The target is the ribonuclease VapC from Cyanophyceae.

Target sequence: MGQLNLPDSARIYIDTSVVIYTIEVNPNYWQLLQPLWQKFQAGQVELITSELTLMESLVLPFRQSNINLITTYEQLLLSSVLQLIPVGLPILREAARLRATIPSLKTPDAIHAATAIATGCTQFLTNDGQLTVVTGLPVVILDEVLTS

Starting minibinder sequence: QTFEEAKEIFKAFAELLEEARKNGDKELEDEVAELFRKFFIAWLLPGARKRRRRRLEEEERERRRRRQ

Predicted structure:
Amino acid sequence: MGQLNLPDSARIYIDTSVVIYTIEVNPNYWQLLQPLWQKFQAGQVELITSELTLMESLVLPFRQSNINLITTYEQLLLSSVLQLIPVGLPILREAARLRATIPSLKTPDAIHAATAIATGCTQFLTNDGQLTVVTGLPVVILDEVLTS
Amino acid sequence: QTFEEAKEIFKAFAELLEEARKNGDKELEDEVAELFRKFFIAWLLPGARKRRRRRLEEEERERRRRRQ
Repeated sequence: MGQLNLPDSARIYIDTSVVIYTIEVNPNYWQLLQPLWQKFQAGQVELITSELTLMESLVLPFRQSNINLITTYEQLLLSSVLQLIPVGLPILREAARLRATIPSLKTPDAIHAATAIATGCTQFLTNDGQLTVVTGLPVVILDEVLTS
Repeated sequence: QTFEEAKEIFKAFAELLEEARKNGDKELEDEVAELFRKFFIAWLLPGARKRRRRRLEEEERERRRRRQ
């Protein structure tokens, strides 16, 4: 099993799947993601994500009326230690440009990509291989790391 | 609390969770997952807040020096 490359002071974007794998203790990814959280907790990396991540992570917990999960996701994402970036007009404008140039790119992915670009992230952690087509987005596919 | 101190606790939660899933014991699975989440949040956030506070204090000191 490979390991994430986590240079000190890196600005790392995490998408909704990374948050879900962590909070719901996904057996396939939990060990891979431990060093990410270790370095973040120690102040050795910065973690960035979007307000969209909050919405996406809460859909299933709301559907299930799972108050404990809702509370945990909000504790993490609204903590002020993760950089939770607003989906504002500059992000939406860039997301539109990305979709115009990449027909296969869906709106959620375009918002995440635009957010990572706008914040200068040097890695974009995801399992969505479709994001690899976004020029200038430093995508790291978790499944590829696991098998390396 | 450092990750090294927490590492054995995370391992214990992962092993219990794996056993609960293997046995189809949904009550144990839910209980263990909830304990994991509480421990993870309790471990993660205080350290990260302390590091962020130090960074903000350093930025304020630098800003004051620049105004002189």

All structures here are predictions, and every effect described is computed from a modelled interface rather than measured.

## Phe36Leu/Arg52Leu

The starting design is the first parent. On its second helix, Phe36 rests against target Val25 and Trp30, while Arg52 touches target Val81 and hydrogen-bonds to the backbone of Ser80. Is there a predicted binding penalty for Phe36Leu/Arg52Leu?

No, there is a gain, and this variant becomes the parent. Both leucines keep the old nonpolar contacts, though the bond to Ser80 disappears. Leucine may fit these greasy spots more comfortably, but neither mutation can be credited alone.

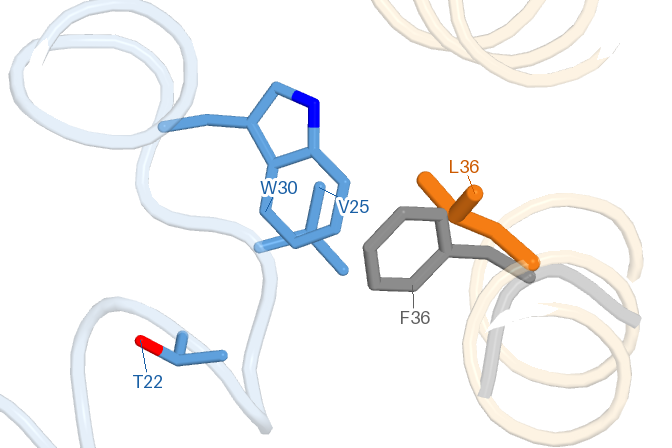
Phe36Leu beside target Thr22, Val25 and Trp30, with the old side chain gray, the new one orange and target residues blue. These views use one predicted model apiece and draw its polar contacts as dashes; only those that persist from model to model count as bonds in the text.

## Phe10Trp

Phe10, on the binder's first helix, lies against target Trp30. Is the binder expected to bind better with Phe10Trp?

No, worse, so the parent stays. The tryptophan still meets Trp30 and also reaches target Gln34. Added contact is no guarantee of a good fit, and the larger ring may crowd this spot.

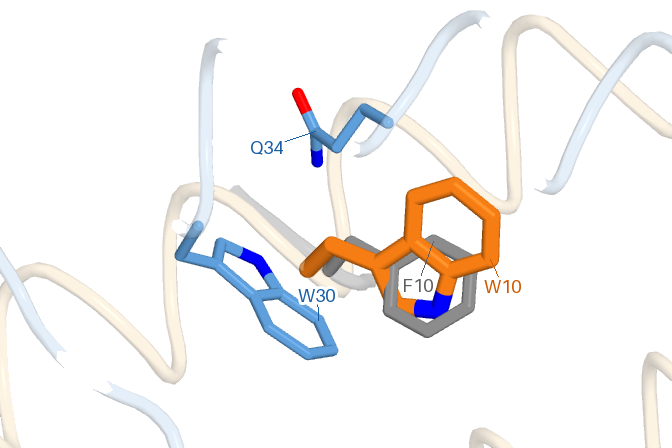
Phe10Trp with target Trp30 and Gln34.

## Trp43Phe/Leu44Tyr/Gly47Glu

Binder Trp43 covers target Trp37, Gln38 and Gln41, binder Leu44 meets target Trp37, Phe40 and Gln41, and binder Gly47 only grazes Gln41. Is Trp43Phe/Leu44Tyr/Gly47Glu predicted to help, hurt or do nothing?

It hurts badly and is dropped. Phe43 scarcely reaches Gln41, and the backbone hydrogen bond Trp43 made to that residue is gone. Tyr44 trades target Phe40 for Gln38, and Glu47 leans on Gln41. Losing the broad tryptophan surface is a plausible cause, though any of the three could contribute.

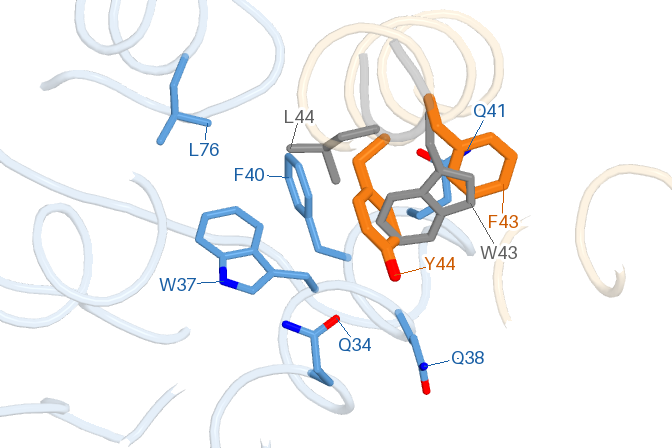
Leu44Tyr and Trp43Phe near target Trp37, Gln38, Phe40 and Gln41.

## Glu34Gln/Phe40Leu

Binder Glu34 touches target Asn68, and binder Phe40 sits against target Thr22 and Trp37. Does Glu34Gln/Phe40Leu make for a weaker binder in the prediction?

Yes, much weaker, and the parent stands. Gln34 hydrogen-bonds to Asn68, but Leu40 loses Trp37 and only brushes target Thr22 and Ile23. Binder Arg37 also loses its bond to the Ile23 backbone. Leucine probably leaves unfilled a space that the aromatic ring occupied.

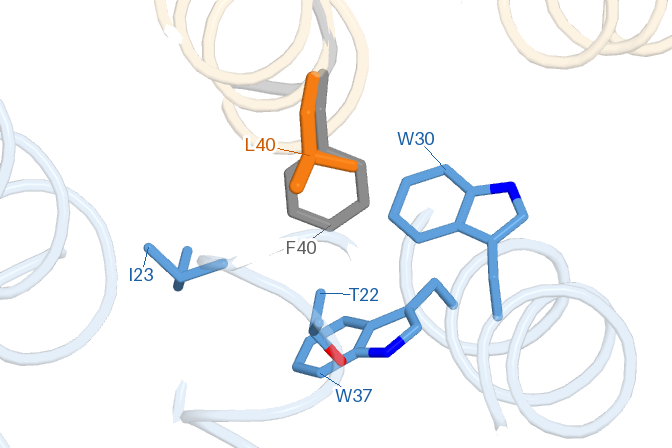
Phe40Leu among target Thr22, Ile23, Trp30 and Trp37.

## Ala14Tyr

Ala14, on the binder's first helix, has no lasting contact with the target. With Ala14Tyr, would the modelled complex be more or less stable?

More stable, and the variant becomes the parent. The tyrosine lies against target Val25, Trp30 and Gln31 and hydrogen-bonds to the backbone of Pro27. Its ring and hydroxyl seem to use a partly nonpolar surface that alanine is too short to reach.

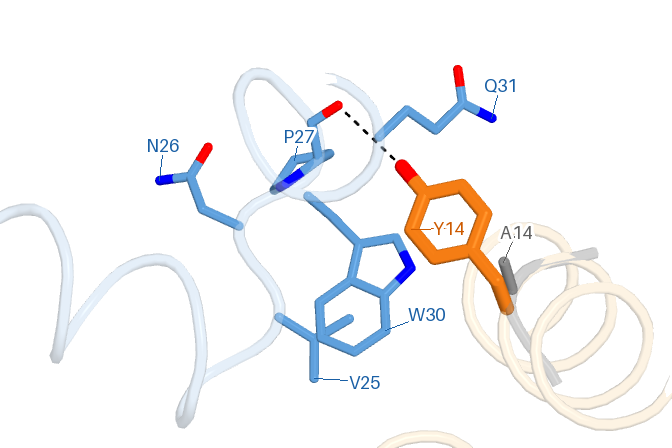
Ala14Tyr with target Val25, Pro27, Trp30 and Gln31.

## Phe3Tyr/Arg21Gln

On the binder's first helix, Phe3 touches target Gln38, and Arg21 hydrogen-bonds to the backbone of target Glu24 and Val25. Is the Phe3Tyr/Arg21Gln variant predicted to bind worse than the parent?

No, the two are equivalent, and the parent is kept. Tyr3 adds contact with target Gln34, while the shorter Gln21 falls out of reach. Either the arginine's bonds are worth little or the two changes offset each other.

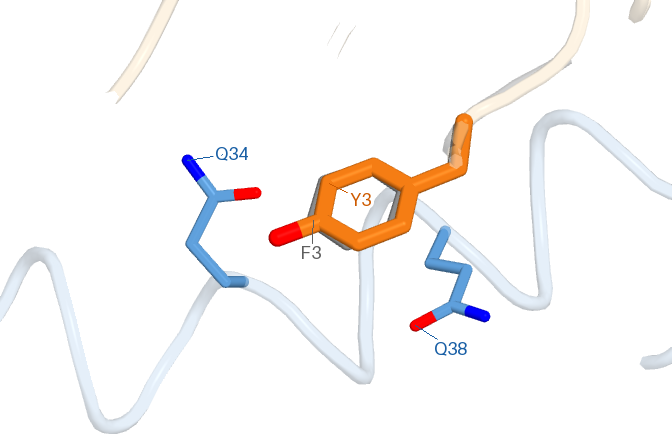
Phe3Tyr beside target Gln34 and Gln38.

## Leu36Phe/Arg37Glu/Arg51Lys

Binder Leu36 touches target Val25 and Trp30, and binder Arg51 touches target Ala42 and Gly43. Binder Arg37 runs along target Ile23, Leu69 and Thr72, bonding to the Ile23 backbone. Does Leu36Phe/Arg37Glu/Arg51Lys carry a predicted penalty?

Yes, a heavy one, so it is discarded. Lys51 keeps the old contacts and Phe36 loses Trp30, while Glu37 retains only Thr72. The charge reversal is the likeliest culprit, since glutamate is shorter than arginine and cannot donate a hydrogen bond to a backbone carbonyl.

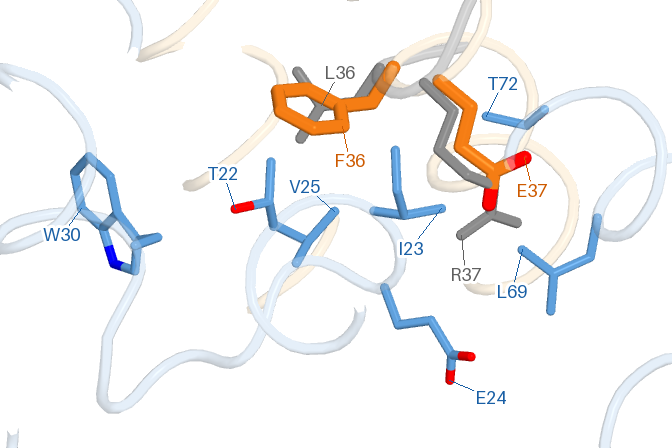
Arg37Glu and Leu36Phe near target Ile23, Val25, Trp30, Leu69 and Thr72.

## Phe10Leu/Leu44Val

Binder Phe10 meets target Trp30, and binder Leu44 meets target Trp37, Phe40 and Gln41. Should we expect better binding with Phe10Leu/Leu44Val?

No, predicted binding is about the same, and the parent stays. Leu10 holds on to Trp30. Val44 gives up Trp37, while binder Leu45 picks up target Leu76. Both positions appear to tolerate a smaller hydrophobic side chain.

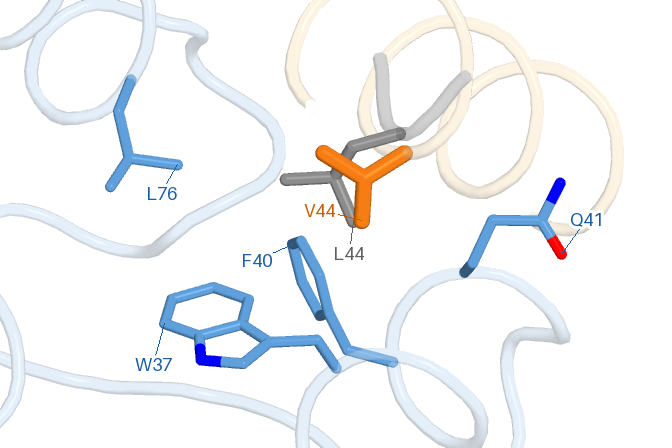
Leu44Val with target Trp37, Phe40, Gln41 and Leu76.

## Tyr14Val/Arg21Gln/Leu36Phe

Binder Tyr14 and Leu36 both touch target Val25 and Trp30. Tyr14 also meets Gln31 and bonds to the Pro27 backbone, while binder Arg21 bonds to the backbone of Glu24 and Val25. How does Tyr14Val/Arg21Gln/Leu36Phe rate in the prediction: helpful, harmful or neutral?

Neutral, so nothing is carried forward. The hydrogen bonds from positions 14 and 21 vanish, but Val14 contacts Pro27 and Trp30, Phe36 keeps both partners, and binder Leu17 and Glu18 settle against Pro27. Covering this patch may matter more than any particular bond.

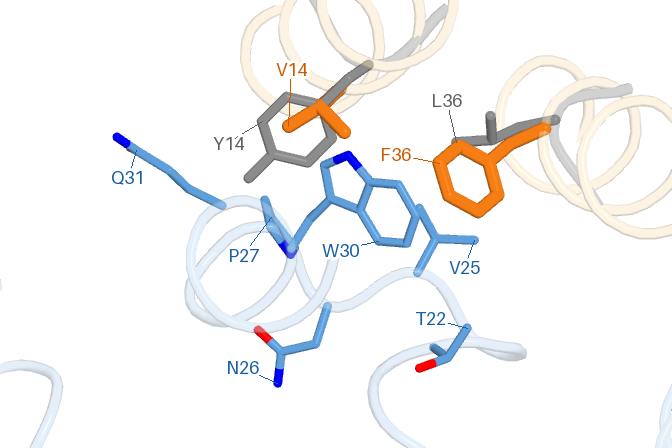
Tyr14Val and Leu36Phe near target Val25, Pro27, Trp30 and Gln31.

## Phe3Gln/Phe10Met/Pro46Glu

Binder Phe3 rests on target Gln38 and binder Phe10 on target Trp30. Pro46, within the binder's second helix, has no regular partner. Does Phe3Gln/Phe10Met/Pro46Glu weaken predicted binding?

No, it strengthens it, giving a new parent. Gln3 hydrogen-bonds to target Gln41 and the backbone of Gln38, Met10 keeps Trp30, and Glu46 grazes Gln41. Binder Arg51 gains a bond to the Gln41 backbone. Glutamine may suit this polar patch, and removing a proline may steady the helix, but their shares cannot be separated.

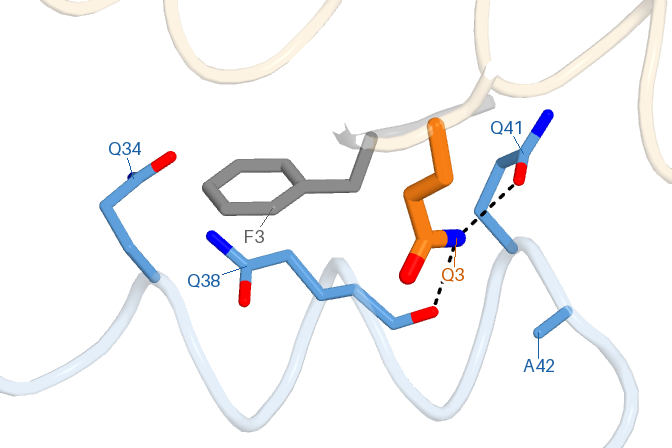
Phe3Gln with target Gln34, Gln38, Gln41 and Ala42.

## Gln3Lys/Phe40Tyr

Binder Gln3 bonds to target Gln38 and Gln41, and binder Phe40 nestles against target Thr22, Ile23 and Trp37. Would Gln3Lys/Phe40Tyr leave the predicted complex more or less stable?

Far less stable, and it is rejected. Lys3 loses the bonds and only skims target Ala42. Tyr40 leaves Ile23, reaches target Trp30 and bonds to Gln34, while binder Met10 loses Trp30. The hydroxyl may push the ring out of place, although the loss at position 3 could matter too.

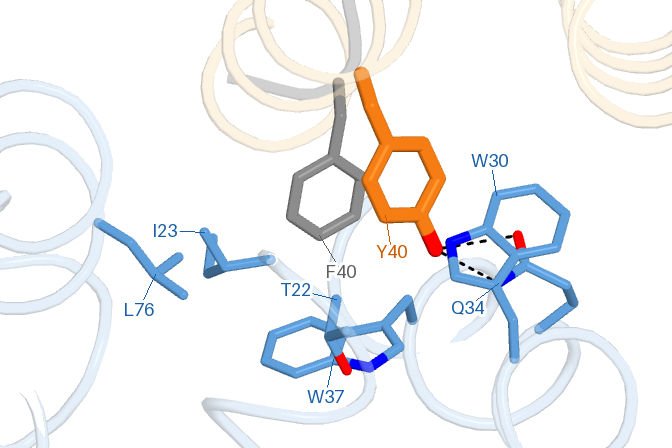
Phe40Tyr among target Thr22, Ile23, Trp30, Gln34 and Trp37.

## Ile41Leu

Binder Ile41 lies on a target helix, against Thr72, Gln75 and Leu76. Is the Ile41Leu variant expected to bind worse than the parent?

No, it is equivalent, and the parent remains. Leucine touches the same residues, suggesting that nonpolar bulk counts for more here than where the side chain branches.

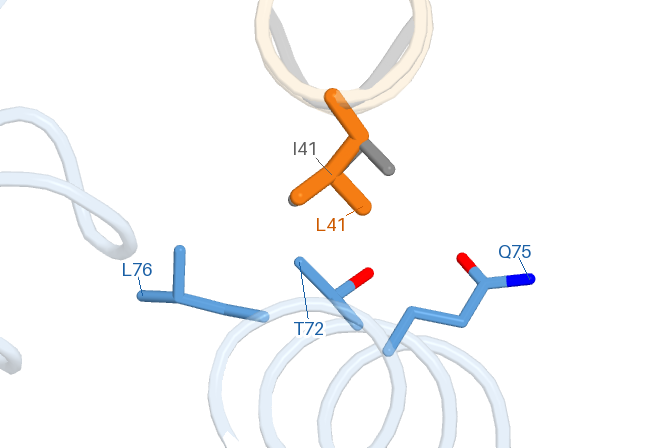
Ile41Leu against target Thr72, Gln75 and Leu76.

## Glu34Gln/Glu62Phe

Binder Glu34 touches target Asn68, whereas Glu62, far along the second helix, is clear of the target. Is any binding penalty predicted for Glu34Gln/Glu62Phe?

None, and no bonus either, so the parent stays. Gln34 keeps Asn68, and Phe62 finds no partner. A hydrophobic ring presumably adds little when it has nothing to lie against.

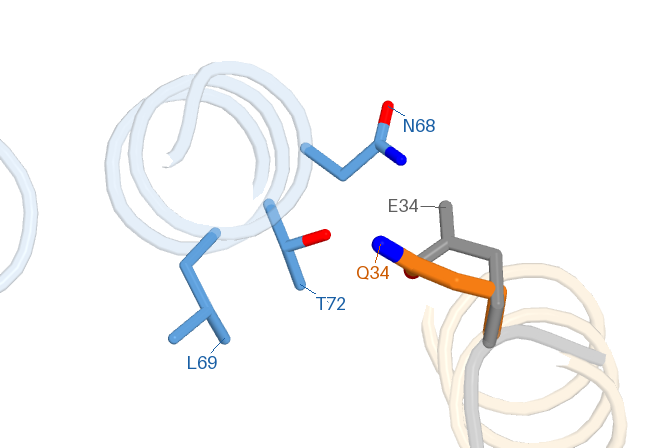
Glu34Gln near target Asn68, Leu69 and Thr72.

## Glu34Gln/Ile41Leu/Lys50Arg

Binder Glu34 meets target Asn68, binder Ile41 meets target Thr72, Gln75 and Leu76, and binder Lys50 makes no persistent contact. Does Glu34Gln/Ile41Leu/Lys50Arg improve predicted binding?

No, it is about the same, and the variant is set aside. Gln34 and Leu41 preserve the old contacts. Arg50 hydrogen-bonds to the side chain and backbone of target Gln41, yet these new bonds bring no evident gain.

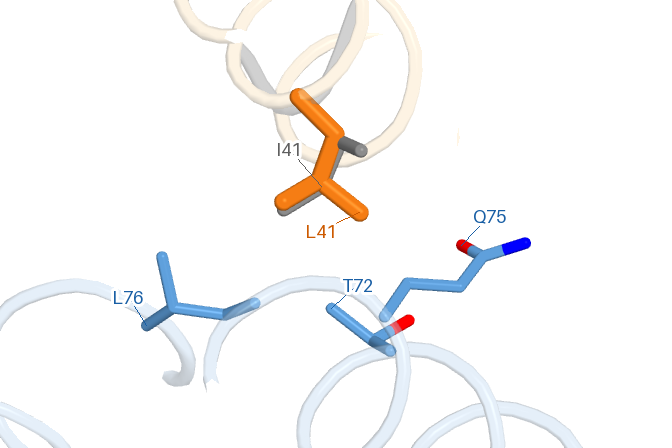
Ile41Leu with target Thr72, Gln75 and Leu76.

## Arg21Gln/Leu44Phe/Gly47Ser

Binder Arg21 bonds to the backbone of target Glu24 and Val25. Binder Leu44 sits against target Trp37, Phe40 and Gln41, the last of which binder Gly47 just brushes. Is Arg21Gln/Leu44Phe/Gly47Ser expected to help, hurt or be neutral?

It hurts severely and is dropped. Gln21 touches target Pro27, Ser47 presses on Gln41, and Phe44 swings from Gln41 toward target Leu76, Ser79 and Val81. Binder Gln3 loses its hydrogen bonds. Since Arg21Gln was tolerated in other variants, extra bulk at 44 or 47 is the likelier cause, perhaps by shifting the binder.

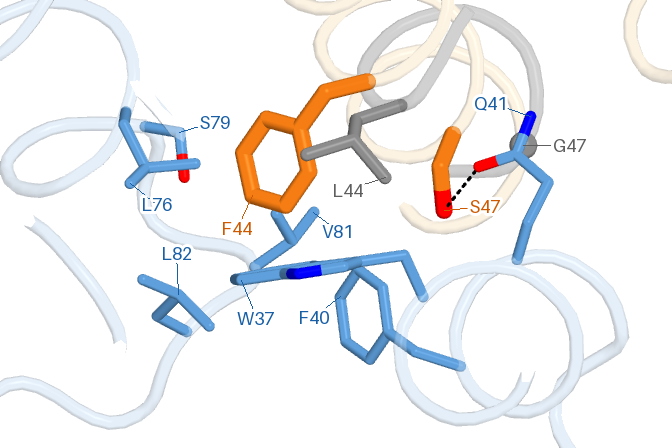
Leu44Phe and Gly47Ser near target Trp37, Phe40, Gln41, Leu76, Ser79 and Val81.

## Glu34Gln

Binder Glu34 offers a charged side chain to target Asn68. Does Glu34Gln on its own make a weaker binder in the model?

No, predicted binding is unchanged, and the parent is retained. Glutamine keeps the contact, so the charge seems unimportant. This also points to Phe40Leu as the source of the large loss in Glu34Gln/Phe40Leu, though that variant had an earlier parent.

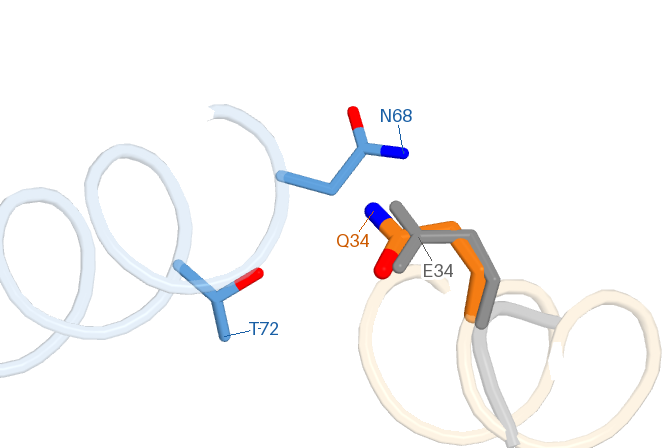
Glu34Gln beside target Asn68 and Thr72.

## Leu45Tyr

Binder Leu45 touches Val81 in a target loop. With Leu45Tyr, would the computed complex be more or less stable?

About equally stable, so the parent stays. The tyrosine keeps Val81, adds target Ser79 and hydrogen-bonds to the backbone of Gln75. There seems to be room for a ring, but the contacts do not explain why it gains nothing.

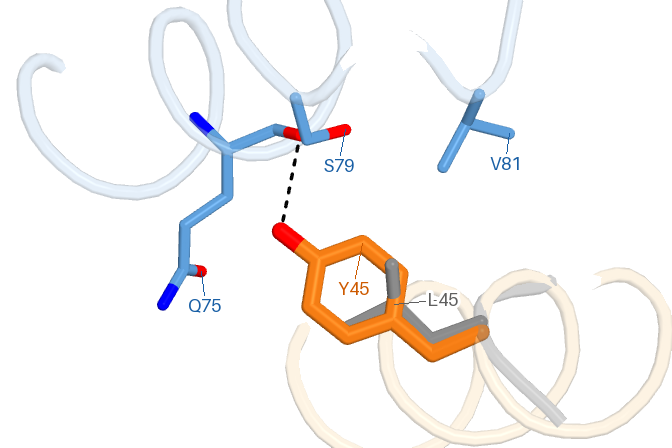
Leu45Tyr with target Gln75, Ser79 and Val81.

## Lys50Arg

Binder Lys50 has no settled partner on the target. Is the Lys50Arg variant predicted to bind worse than the parent?

No, it is equivalent, and it is not adopted. Arginine again bonds to the side chain and backbone of target Gln41. At an exposed edge, such bonds may merely replace bonds to water.

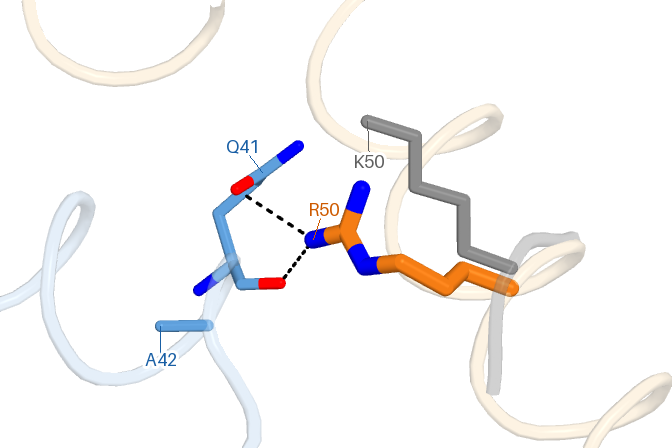
Lys50Arg beside target Gln41 and Ala42.

## Ala42Val

Binder Ala42, on the second helix, stays out of contact with the target. Does Ala42Val come with a predicted binding penalty?

Neither a penalty nor a bonus, and the parent holds. Valine does not reach the target either, which probably explains the lack of effect.

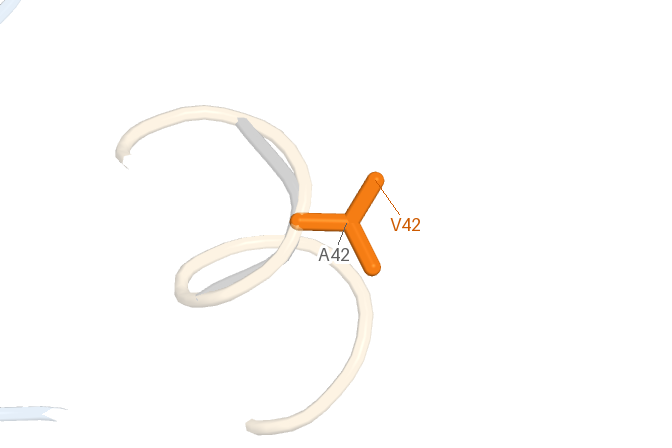
Ala42Val, with no target residue close enough to be drawn.

## What the target wants

The best design carries Phe3Gln/Phe10Met/Ala14Tyr/Phe36Leu/Pro46Glu/Arg52Leu. It is predicted to bind far better than the starting design, and its modelled interface is a confident one.

Final sequence: QTQEEAKEIMKAFYELLEEARKNGDKELEDEVAELLRKFFIAWLLEGARKRLRRRLEEEERERRRRRQ

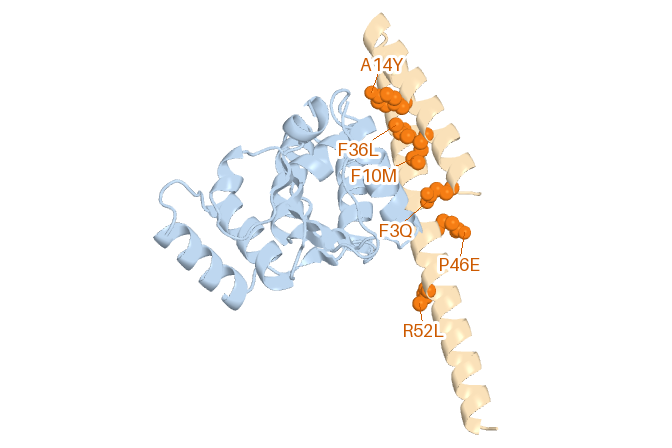
The whole final complex, with the target pale blue, the binder pale orange and the side chains that differ from the start as orange spheres.

The predictions favor keeping the core of the binder's second helix: Arg37 reaching the backbone of target Ile23, Phe40 against target Thr22, Ile23 and Trp37, and Trp43 across target Trp37, Gln38 and Gln41. Every variant that replaces one of these fares far worse, though each carries other mutations too. Beside them, medium aliphatic side chains suit the modelled interface, with isoleucine or leucine at binder position 41 and leucine or valine at 44.

Around target Val25, Pro27 and Trp30, the predictions favor nonpolar cover from binder positions 10, 14, 17 and 36. Tyrosine at 14 is the only mutation to give a gain by itself, although valine serves in one combination. Position 10 accepts methionine, leucine or phenylalanine. Near target Gln38 and Gln41, the best design uses a hydrogen-bonding glutamine at binder position 3.

The predictions argue against tryptophan at binder position 10 and, less certainly, against glutamate at 37, leucine or tyrosine at 40, and an aromatic at 44 paired with a replacement for Gly47. Extra hydrogen bonds from positions 45 and 50 bring no computed gain, and neither do hydrophobic side chains that never reach the target.